A tyrosine on the surface of YeeF, a protein from Bacillota, lay beside a phenylalanine from the same helix, offering an aromatic patch to a 68-residue minibinder. Structures and outcomes alike were computed, and none was measured in a laboratory.

Target sequence: MTEGGGVIKGREYSQHAMERMAPNTPQVRAELSRRAEKTAEQLGYKQGTQKYYEFCKKYVDPRNIPPSVIEDAIASTKPVAGKIVGTFVHETADVKVIVNANGKIVTVIPK

Starting binder: SERLRRRLVRLIDRAEALGSRIYAYIVVEHLAHGDWRGAVEELEQYLAADNPYDDDPEAAEARRRRRQ

Co-folded model of the target and the binder:
Amino acid sequence: MTEGGGVIKGREYSQHAMERMAPNTPQVRAELSRRAEKTAEQLGYKQGTQKYYEFCKKYVDPRNIPPSVIEDAIASTKPVAGKIVGTFVHETADVKVIVNANGKIVTVIPK
Amino acid sequence: SERLRRRLVRLIDRAEALGSRIYAYIVVEHLAHGDWRGAVEELEQYLAADNPYDDDPEAAEARRRRRQ
Repeated sequence: MTEGGGVIKGREYSQHAMERMAPNTPQVRAELSRRAEKTAEQLGYKQGTQKYYEFCKKYVDPRNIPPSVIEDAIASTKPVAGKIVGTFVHETADVKVIVNANGKIVTVIPK
Repeated sequence: SERLRRRLVRLIDRAEALGSRIYAYIVVEHLAHGDWRGAVEELEQYLAADNPYDDDPEAAEARRRRRQ
């Protein structure tokens, strides 16, 4: 994944949104946990401390939003103005998708 | 270097105090490539700006309250 997000089917996604789309499987969680633990150790955080735990948790959680669910939310709903000026929200029972005025996916919040 | 590590940890502490989640993605991505300076620079830019990529509404609202 390149720095600053990516593009899927012509739609721009923020890096944060892209990372929330990763599958939430034991294999993916194990790999993400490994990355987070390595980085925490590089930062000098010690296993068993709150700093170590919180850093790893912030990286690993939450993921598990398929791109098809995101695109369906956009296609099937009318946008509602977001809390931040220039953003719009597409909400279904499964997700809340926030886009900017240019249609870029700014964030995806699972329900 | 030790100086970059200490600076990065201080920046992480600031991001956590603001309720940010995205700082972890920034740090892990840069350090996976050994890019300590890039991690510091991007996190500094993130914390200094009203960043539209910090798109968790609760985190964005918390930052606005702390700037009051």

At the start, the binder's second helix lay across this pair, target Tyr59 and Phe55, while its first helix rested on target Leu43. Each variant carried mutations in the binder and was compared with the working design, the best found up to that point.

## Position 29

Glutamine in place of Glu29 made no predicted difference to complex formation. The glutamate had only grazed target Met1 and Gln15. The uncharged amide settled against target Gln15, but to no evident advantage, and the starting binder remained the working design.

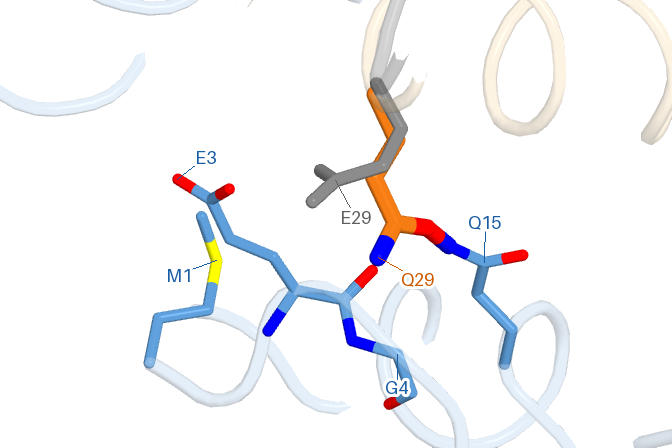
Glutamine in place of Glu29 near target Gln15, with the old side chain gray, the new one orange and target residues blue. These views use one predicted model apiece and draw its polar contacts as dashes; some don't hold up in repeat predictions, and the text doesn't count them.

## Positions 23 and 28

With asparagine in place of Tyr23 and isoleucine in place of Val28, binding was expected to weaken. The tyrosine had lain against target Phe55 and Lys58, whereas the small, polar asparagine found no lasting partner. Isoleucine kept valine's contacts with target Thr39, Phe55 and Tyr59, but the binder shifted. The missing ring was a plausible cause, although neither mutation was tested alone.

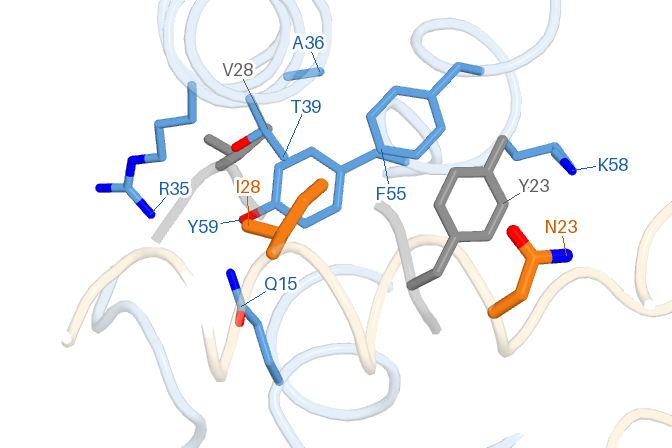
Asparagine in place of Tyr23 and isoleucine in place of Val28, with target Thr39, Phe55, Lys58 and Tyr59.

## Position 42

Aspartate in place of Glu42 gave a binder predicted to be looser than the working design. The glutamate, in the third helix, had no steady hold on the target, yet the variant could not be placed reliably. The contacts offered no explanation.

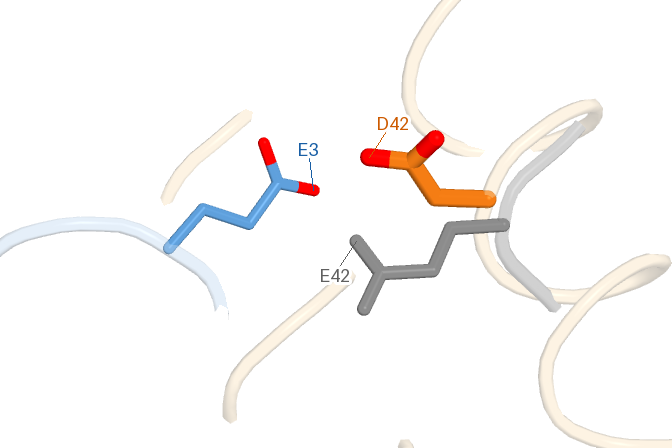
Aspartate in place of Glu42 near target Glu3, with the variant laid onto the earlier pose.

## Positions 12 and 29

For lysine in place of Ile12 and phenylalanine in place of Glu29, the computed consequence was a large loss. No dependable pose emerged. Ile12 had rested on target Leu43, a hydrophobic neighbor ill suited to a charge, but the bulky ring at position 29 could also have been responsible.

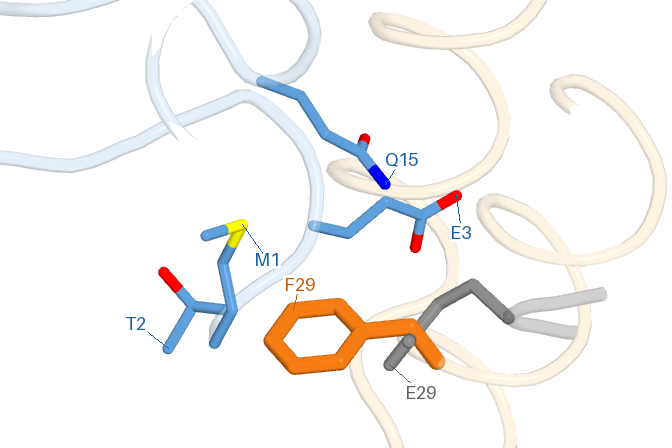
Phenylalanine in place of Glu29 near target Glu3 and Gln15, with the variant laid onto the earlier pose.

## Positions 22 and 24

There was reason to expect stronger binding from glutamate in place of Ile22 and proline in place of Ala24. Isoleucine had leaned on target His16; glutamate instead formed a salt bridge with target Arg20, and binder Arg21 no longer sat near that like charge. Proline kept alanine's contacts with target Phe55, Lys58 and Tyr59, and may have stiffened the start of the second helix, where proline is well tolerated. Either could have helped, and both entered the working design.

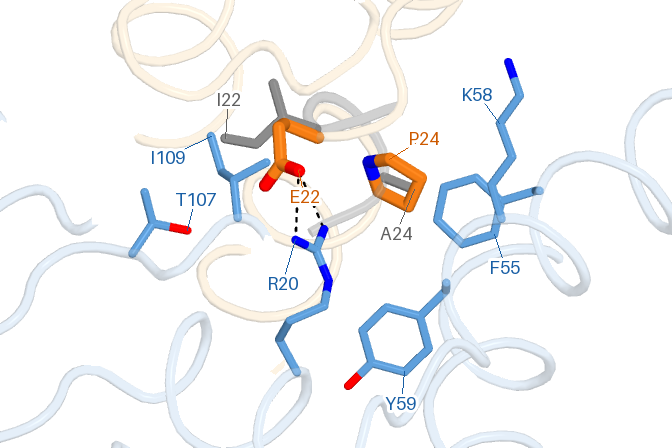
Glutamate in place of Ile22 and proline in place of Ala24 by target Arg20, Phe55 and Tyr59, with the old binder laid onto the new pose.

## Position 29 again

Glutamine in place of Glu29, evaluated in the new background, gave a tighter predicted binder. Both side chains touched target Gln15, but binder Glu22 now also met target His16, and binder Ala49 reached target Ile84. The value of this previously neutral mutation apparently depended on its surroundings. It was carried forward.

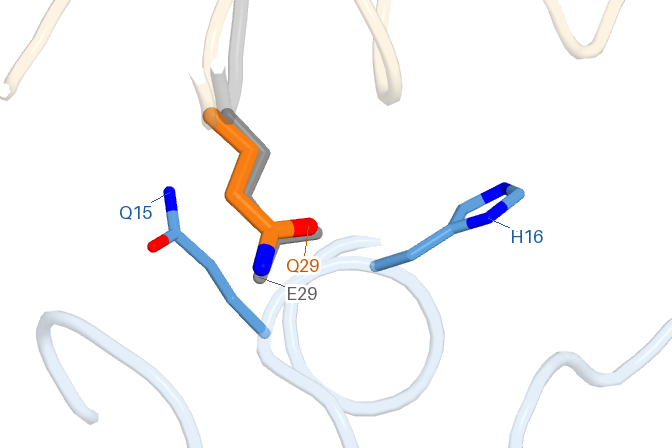
Glutamine in place of Glu29, beside target Gln15 and His16.

## Positions 28 and 52

Phenylalanine in place of Val28, with valine in place of Pro52, brought a large loss in modelled binding. The ring kept target Tyr59 but traded Thr39 and Phe55 for Gln15 and Arg35, suggesting that it was too large for valine's niche. The loop mutation also gave up proline's packing against target Lys83 and Ile84, so the causes could not be separated.

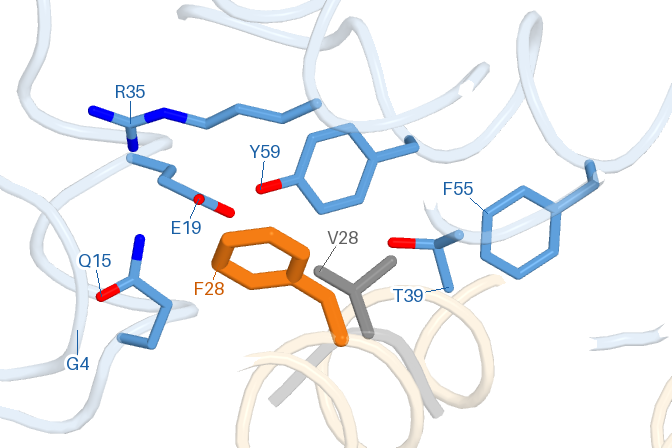
Phenylalanine in place of Val28, among target Gln15, Arg35, Thr39, Phe55 and Tyr59.

## Positions 21 and 53

Tyrosine in place of Arg21 and serine in place of Tyr53 were expected to weaken binding. The new tyrosine escaped the like charge of target Arg63 and lay against target Lys58, but the backbone hydrogen bond to target Arg20 disappeared, as did binder Glu22's salt bridge. Serine, much smaller than tyrosine, no longer covered target Ile98 and Thr107. Either change could have been costly.

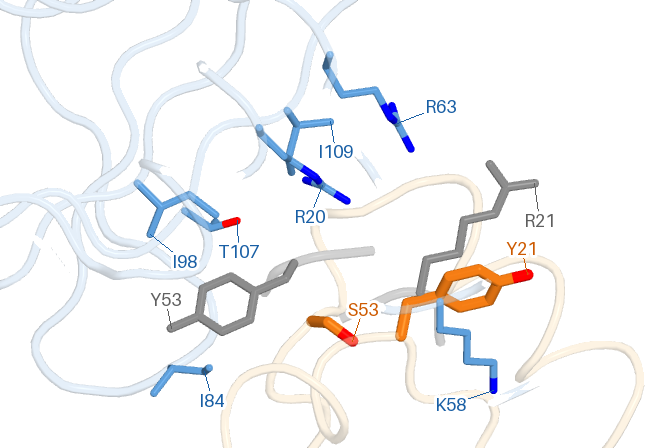
Tyrosine in place of Arg21 and serine in place of Tyr53, with target Arg20, Lys58, Ile98 and Thr107.

## Positions 23 and 27

The variant with phenylalanine in place of Tyr23 and glutamate in place of Val27 was predicted to bind far more loosely. Tyr23 had touched target Phe55 and Lys58, and Val27 target Leu43 and Phe55; neither replacement held a contact. Since phenylalanine preserved the ring, a carboxylate facing hydrophobic surface seemed the likelier problem, though it was not isolated.

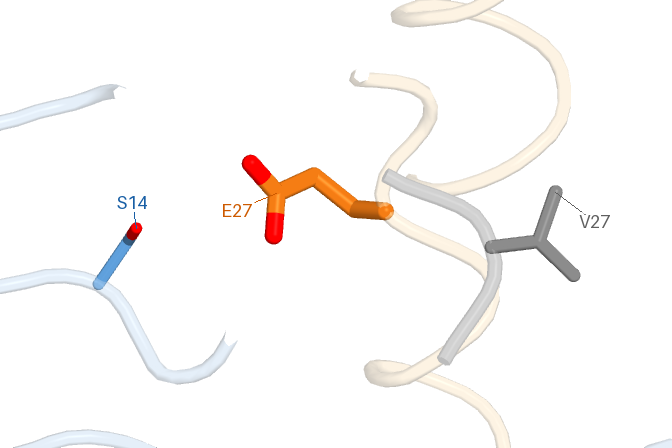
Glutamate in place of Val27 near target Ser14, with the old binder laid onto the new pose.

## Positions 24 and 45

The computed consequence of leucine in place of Pro24 and tryptophan in place of Gln45 was a large loss. Leucine kept proline's partners, and tryptophan reached target Ile84 from a previously unengaged position. However, binder Tyr23 came away from target Phe55 and Lys58, and binder Ser20 lost its backbone hydrogen bond to that lysine. Added bulk at either site may have disturbed the fit.

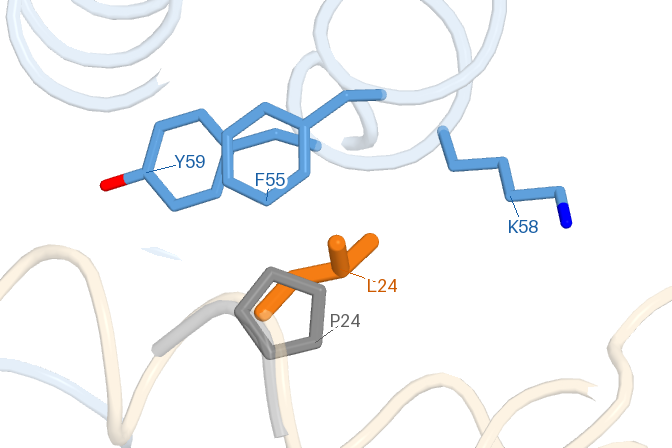
Leucine in place of Pro24, against target Phe55, Lys58 and Tyr59.

## Position 56

Glutamate in place of Asp56 was expected to make binding neither stronger nor weaker. The mutation preserved the charge in the fourth helix, and neither side chain engaged the target consistently. It was not retained.

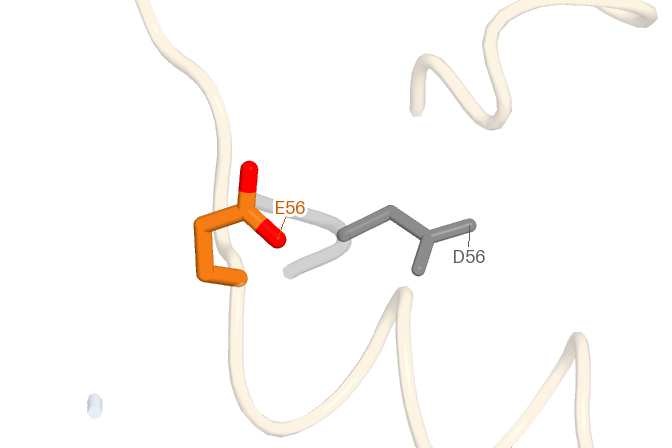
Glutamate in place of Asp56, with no target residue close enough to be drawn.

## Positions 28 and 50

Serine in place of Val28 and glycine in place of Asp50 gave a binder predicted to be about as tight as the working design. Serine lost target Phe55 but hydrogen-bonded to target Thr39 and Tyr59, perhaps repaying the lost packing. Glycine removed only a glancing contact with target Lys83. The working design stayed unchanged.

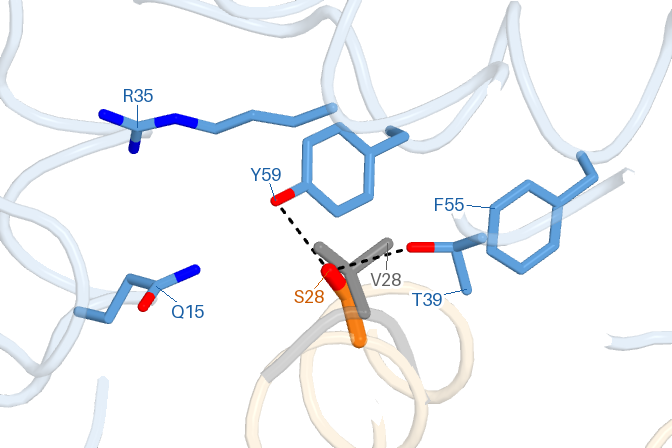
Serine in place of Val28, near target Thr39, Phe55 and Tyr59.

## Positions 25 and 36

Aspartate in place of Tyr25 and threonine in place of Trp36 produced a large predicted loss. Tyr25 had packed against target His16, Glu19, Arg20 and Tyr59 while hydrogen-bonding to the backbone of Tyr59. Aspartate kept only His16 and a new salt bridge to Arg20, and binder Glu22 lost its hold on both. Threonine also gave up tryptophan's contact with target Gln42, so either missing ring could have mattered.

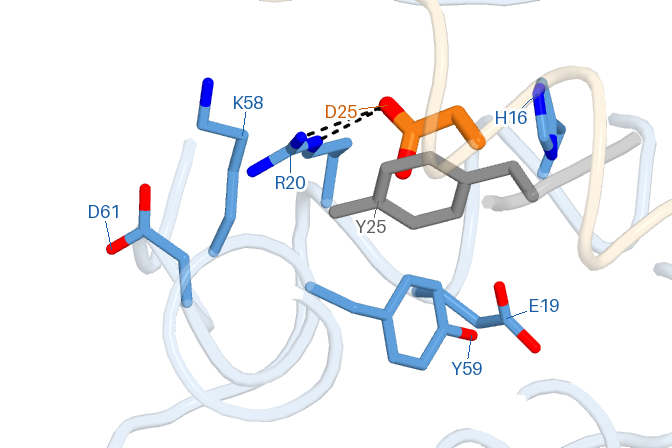
Aspartate in place of Tyr25, among target His16, Glu19, Arg20 and Tyr59.

## Positions 22 and 25

There was reason to expect much weaker binding from glutamine in place of Glu22 and lysine in place of Tyr25. Glutamine lost the salt bridge to target Arg20 and the hydrogen bonds to target His16 and Thr107. Lysine paired with target Glu19 but approached the positive target Arg63, and the binder shifted. The new ion pair apparently could not replace what the two mutations removed.

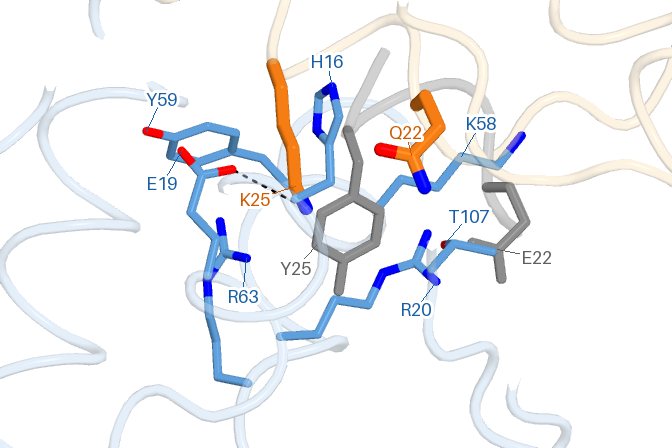
Glutamine in place of Glu22 and lysine in place of Tyr25, with target His16, Glu19, Arg20 and Arg63.

## Position 25

Glutamate in place of Tyr25, evaluated alone, gave a looser predicted binder. The ring's packing and hydrogen bond vanished, leaving a negative charge near target Glu19. Because lysine had not rescued the previous variant, the loss of tyrosine probably mattered in addition to any repulsion.

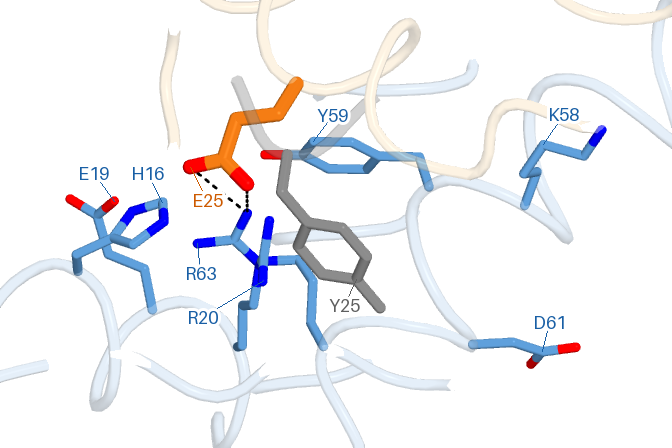
Glutamate in place of Tyr25, near target Glu19, Arg20 and Tyr59.

## Positions 21 and 25

For alanine in place of Arg21 and leucine in place of Tyr25, the modelled result was a large loss. Alanine only brushed target Lys58, without the backbone bond to target Arg20. Leucine retained target His16 and Tyr59 but missed Glu19, Arg20 and the hydrogen bond. Hydrophobicity alone seemed a poor substitute for tyrosine, although alanine may have contributed.

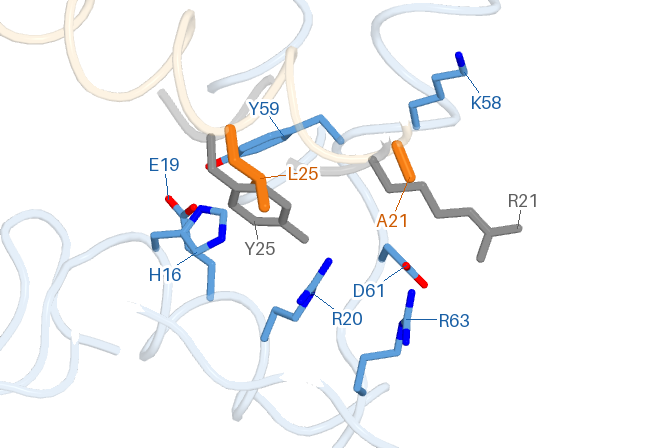
Alanine in place of Arg21 and leucine in place of Tyr25, with target His16, Arg20, Lys58 and Tyr59.

## Positions 16 and 21

Alanine in place of Glu16 and leucine in place of Arg21 were expected to leave binding about the same. Position 16 barely reached the target with either side chain. Leucine preserved the backbone hydrogen bond to target Arg20 and lay against target Lys58, suggesting that arginine itself was dispensable. Neither mutation was kept.

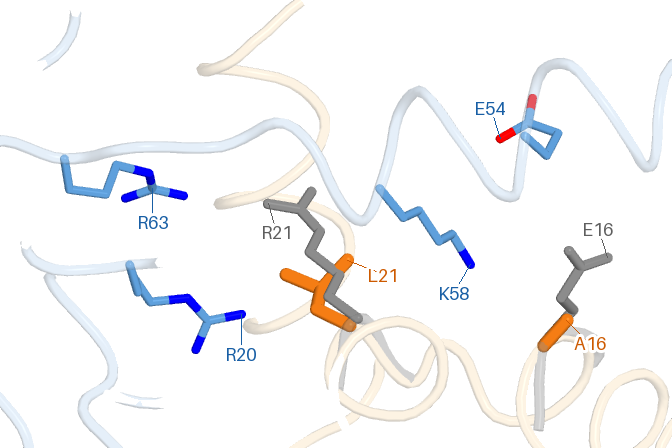
Alanine in place of Glu16 and leucine in place of Arg21, with target Arg20, Glu54 and Lys58.

## Positions 32 and 56

Glutamine in place of Ala32 and glutamate in place of Asp56 gave a tighter predicted binder. Alanine had made no lasting contact, whereas the longer amide touched target Glu3 and hydrogen-bonded to target Gln15. Binder Asp50 also gained a backbone hydrogen bond to target Lys83. Glu56 remained unengaged and had been neutral alone, so Gln32 probably supplied the gain. Both entered the working design.

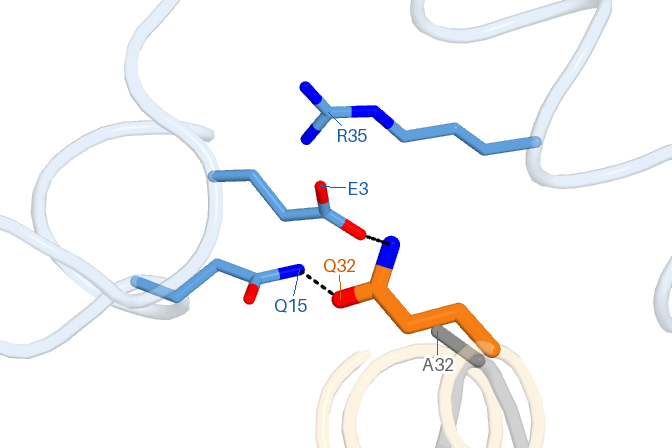
Glutamine in place of Ala32, near target Glu3, Gln15 and Arg35.

## Positions 12 and 54

Tryptophan in place of Ile12, with alanine in place of Asp54, brought a large predicted loss. The variant had no reliable pose to inspect. Ile12 had rested on target Leu43, while Asp54 only skimmed target Lys96 and Ile109. Crowding by the large indole was a plausible but unproven cause.

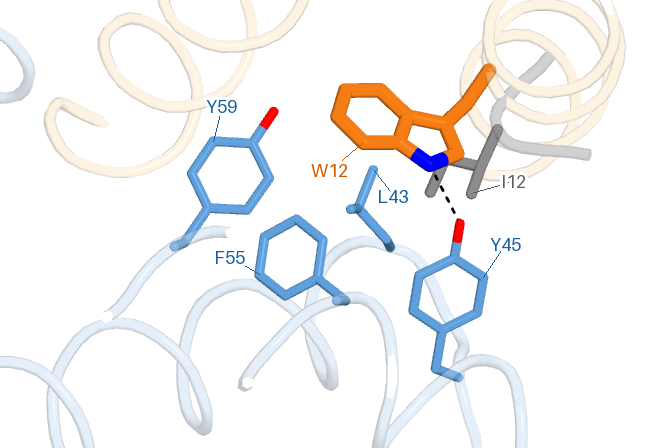
Tryptophan in place of Ile12, near target Leu43, Tyr45 and Phe55.

## What the predictions favored

The best design carried Glu22, Pro24, Gln29, Gln32 and Glu56. Its interface was modelled with confidence, and its predicted binding was far better than that of the starting binder.

Final binder: SERLRRRLVRLIDRAEALGSREYPYIVVQHLQHGDWRGAVEELEQYLAADNPYDDEPEAAEARRRRRQ

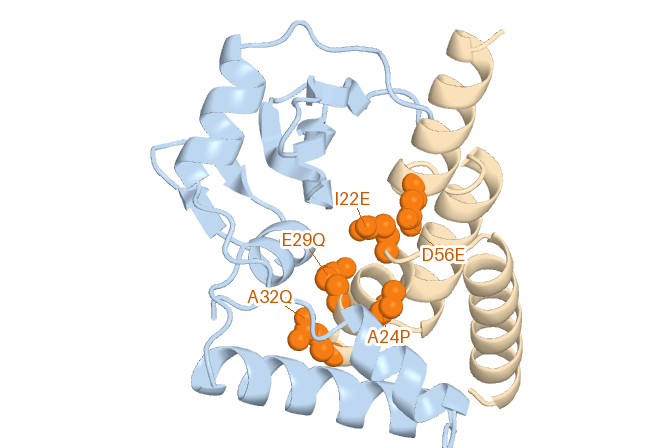
The final complex, with the target pale blue, the binder pale orange and the side chains that differ from the start as orange spheres.

The predictions favored a close-fitting cover for target Leu43, Phe55 and Tyr59, supplied by binder Ile12, Tyr23, Pro24, Val27 and Val28, with serine apparently tolerated at 28. Tyrosine was preferred at binder position 25, combining broad packing with a hydrogen bond to the target backbone. Around this center, they favored an acid at binder position 22 facing target Arg20, and neutral amides at 29 and 32 facing target Gln15. Binder Pro52 and Tyr53 covered a further hydrophobic patch around target Ile84 and Ile98.

The changes to avoid, inferred mostly from paired mutations, were charge at binder positions 12 and 27, much greater bulk at 12, 24 and 28, and removal of the rings at 23, 36, 52 and 53. The most direct evidence at the interface argued against replacing Tyr25, since every variant lacking it was predicted to bind more weakly.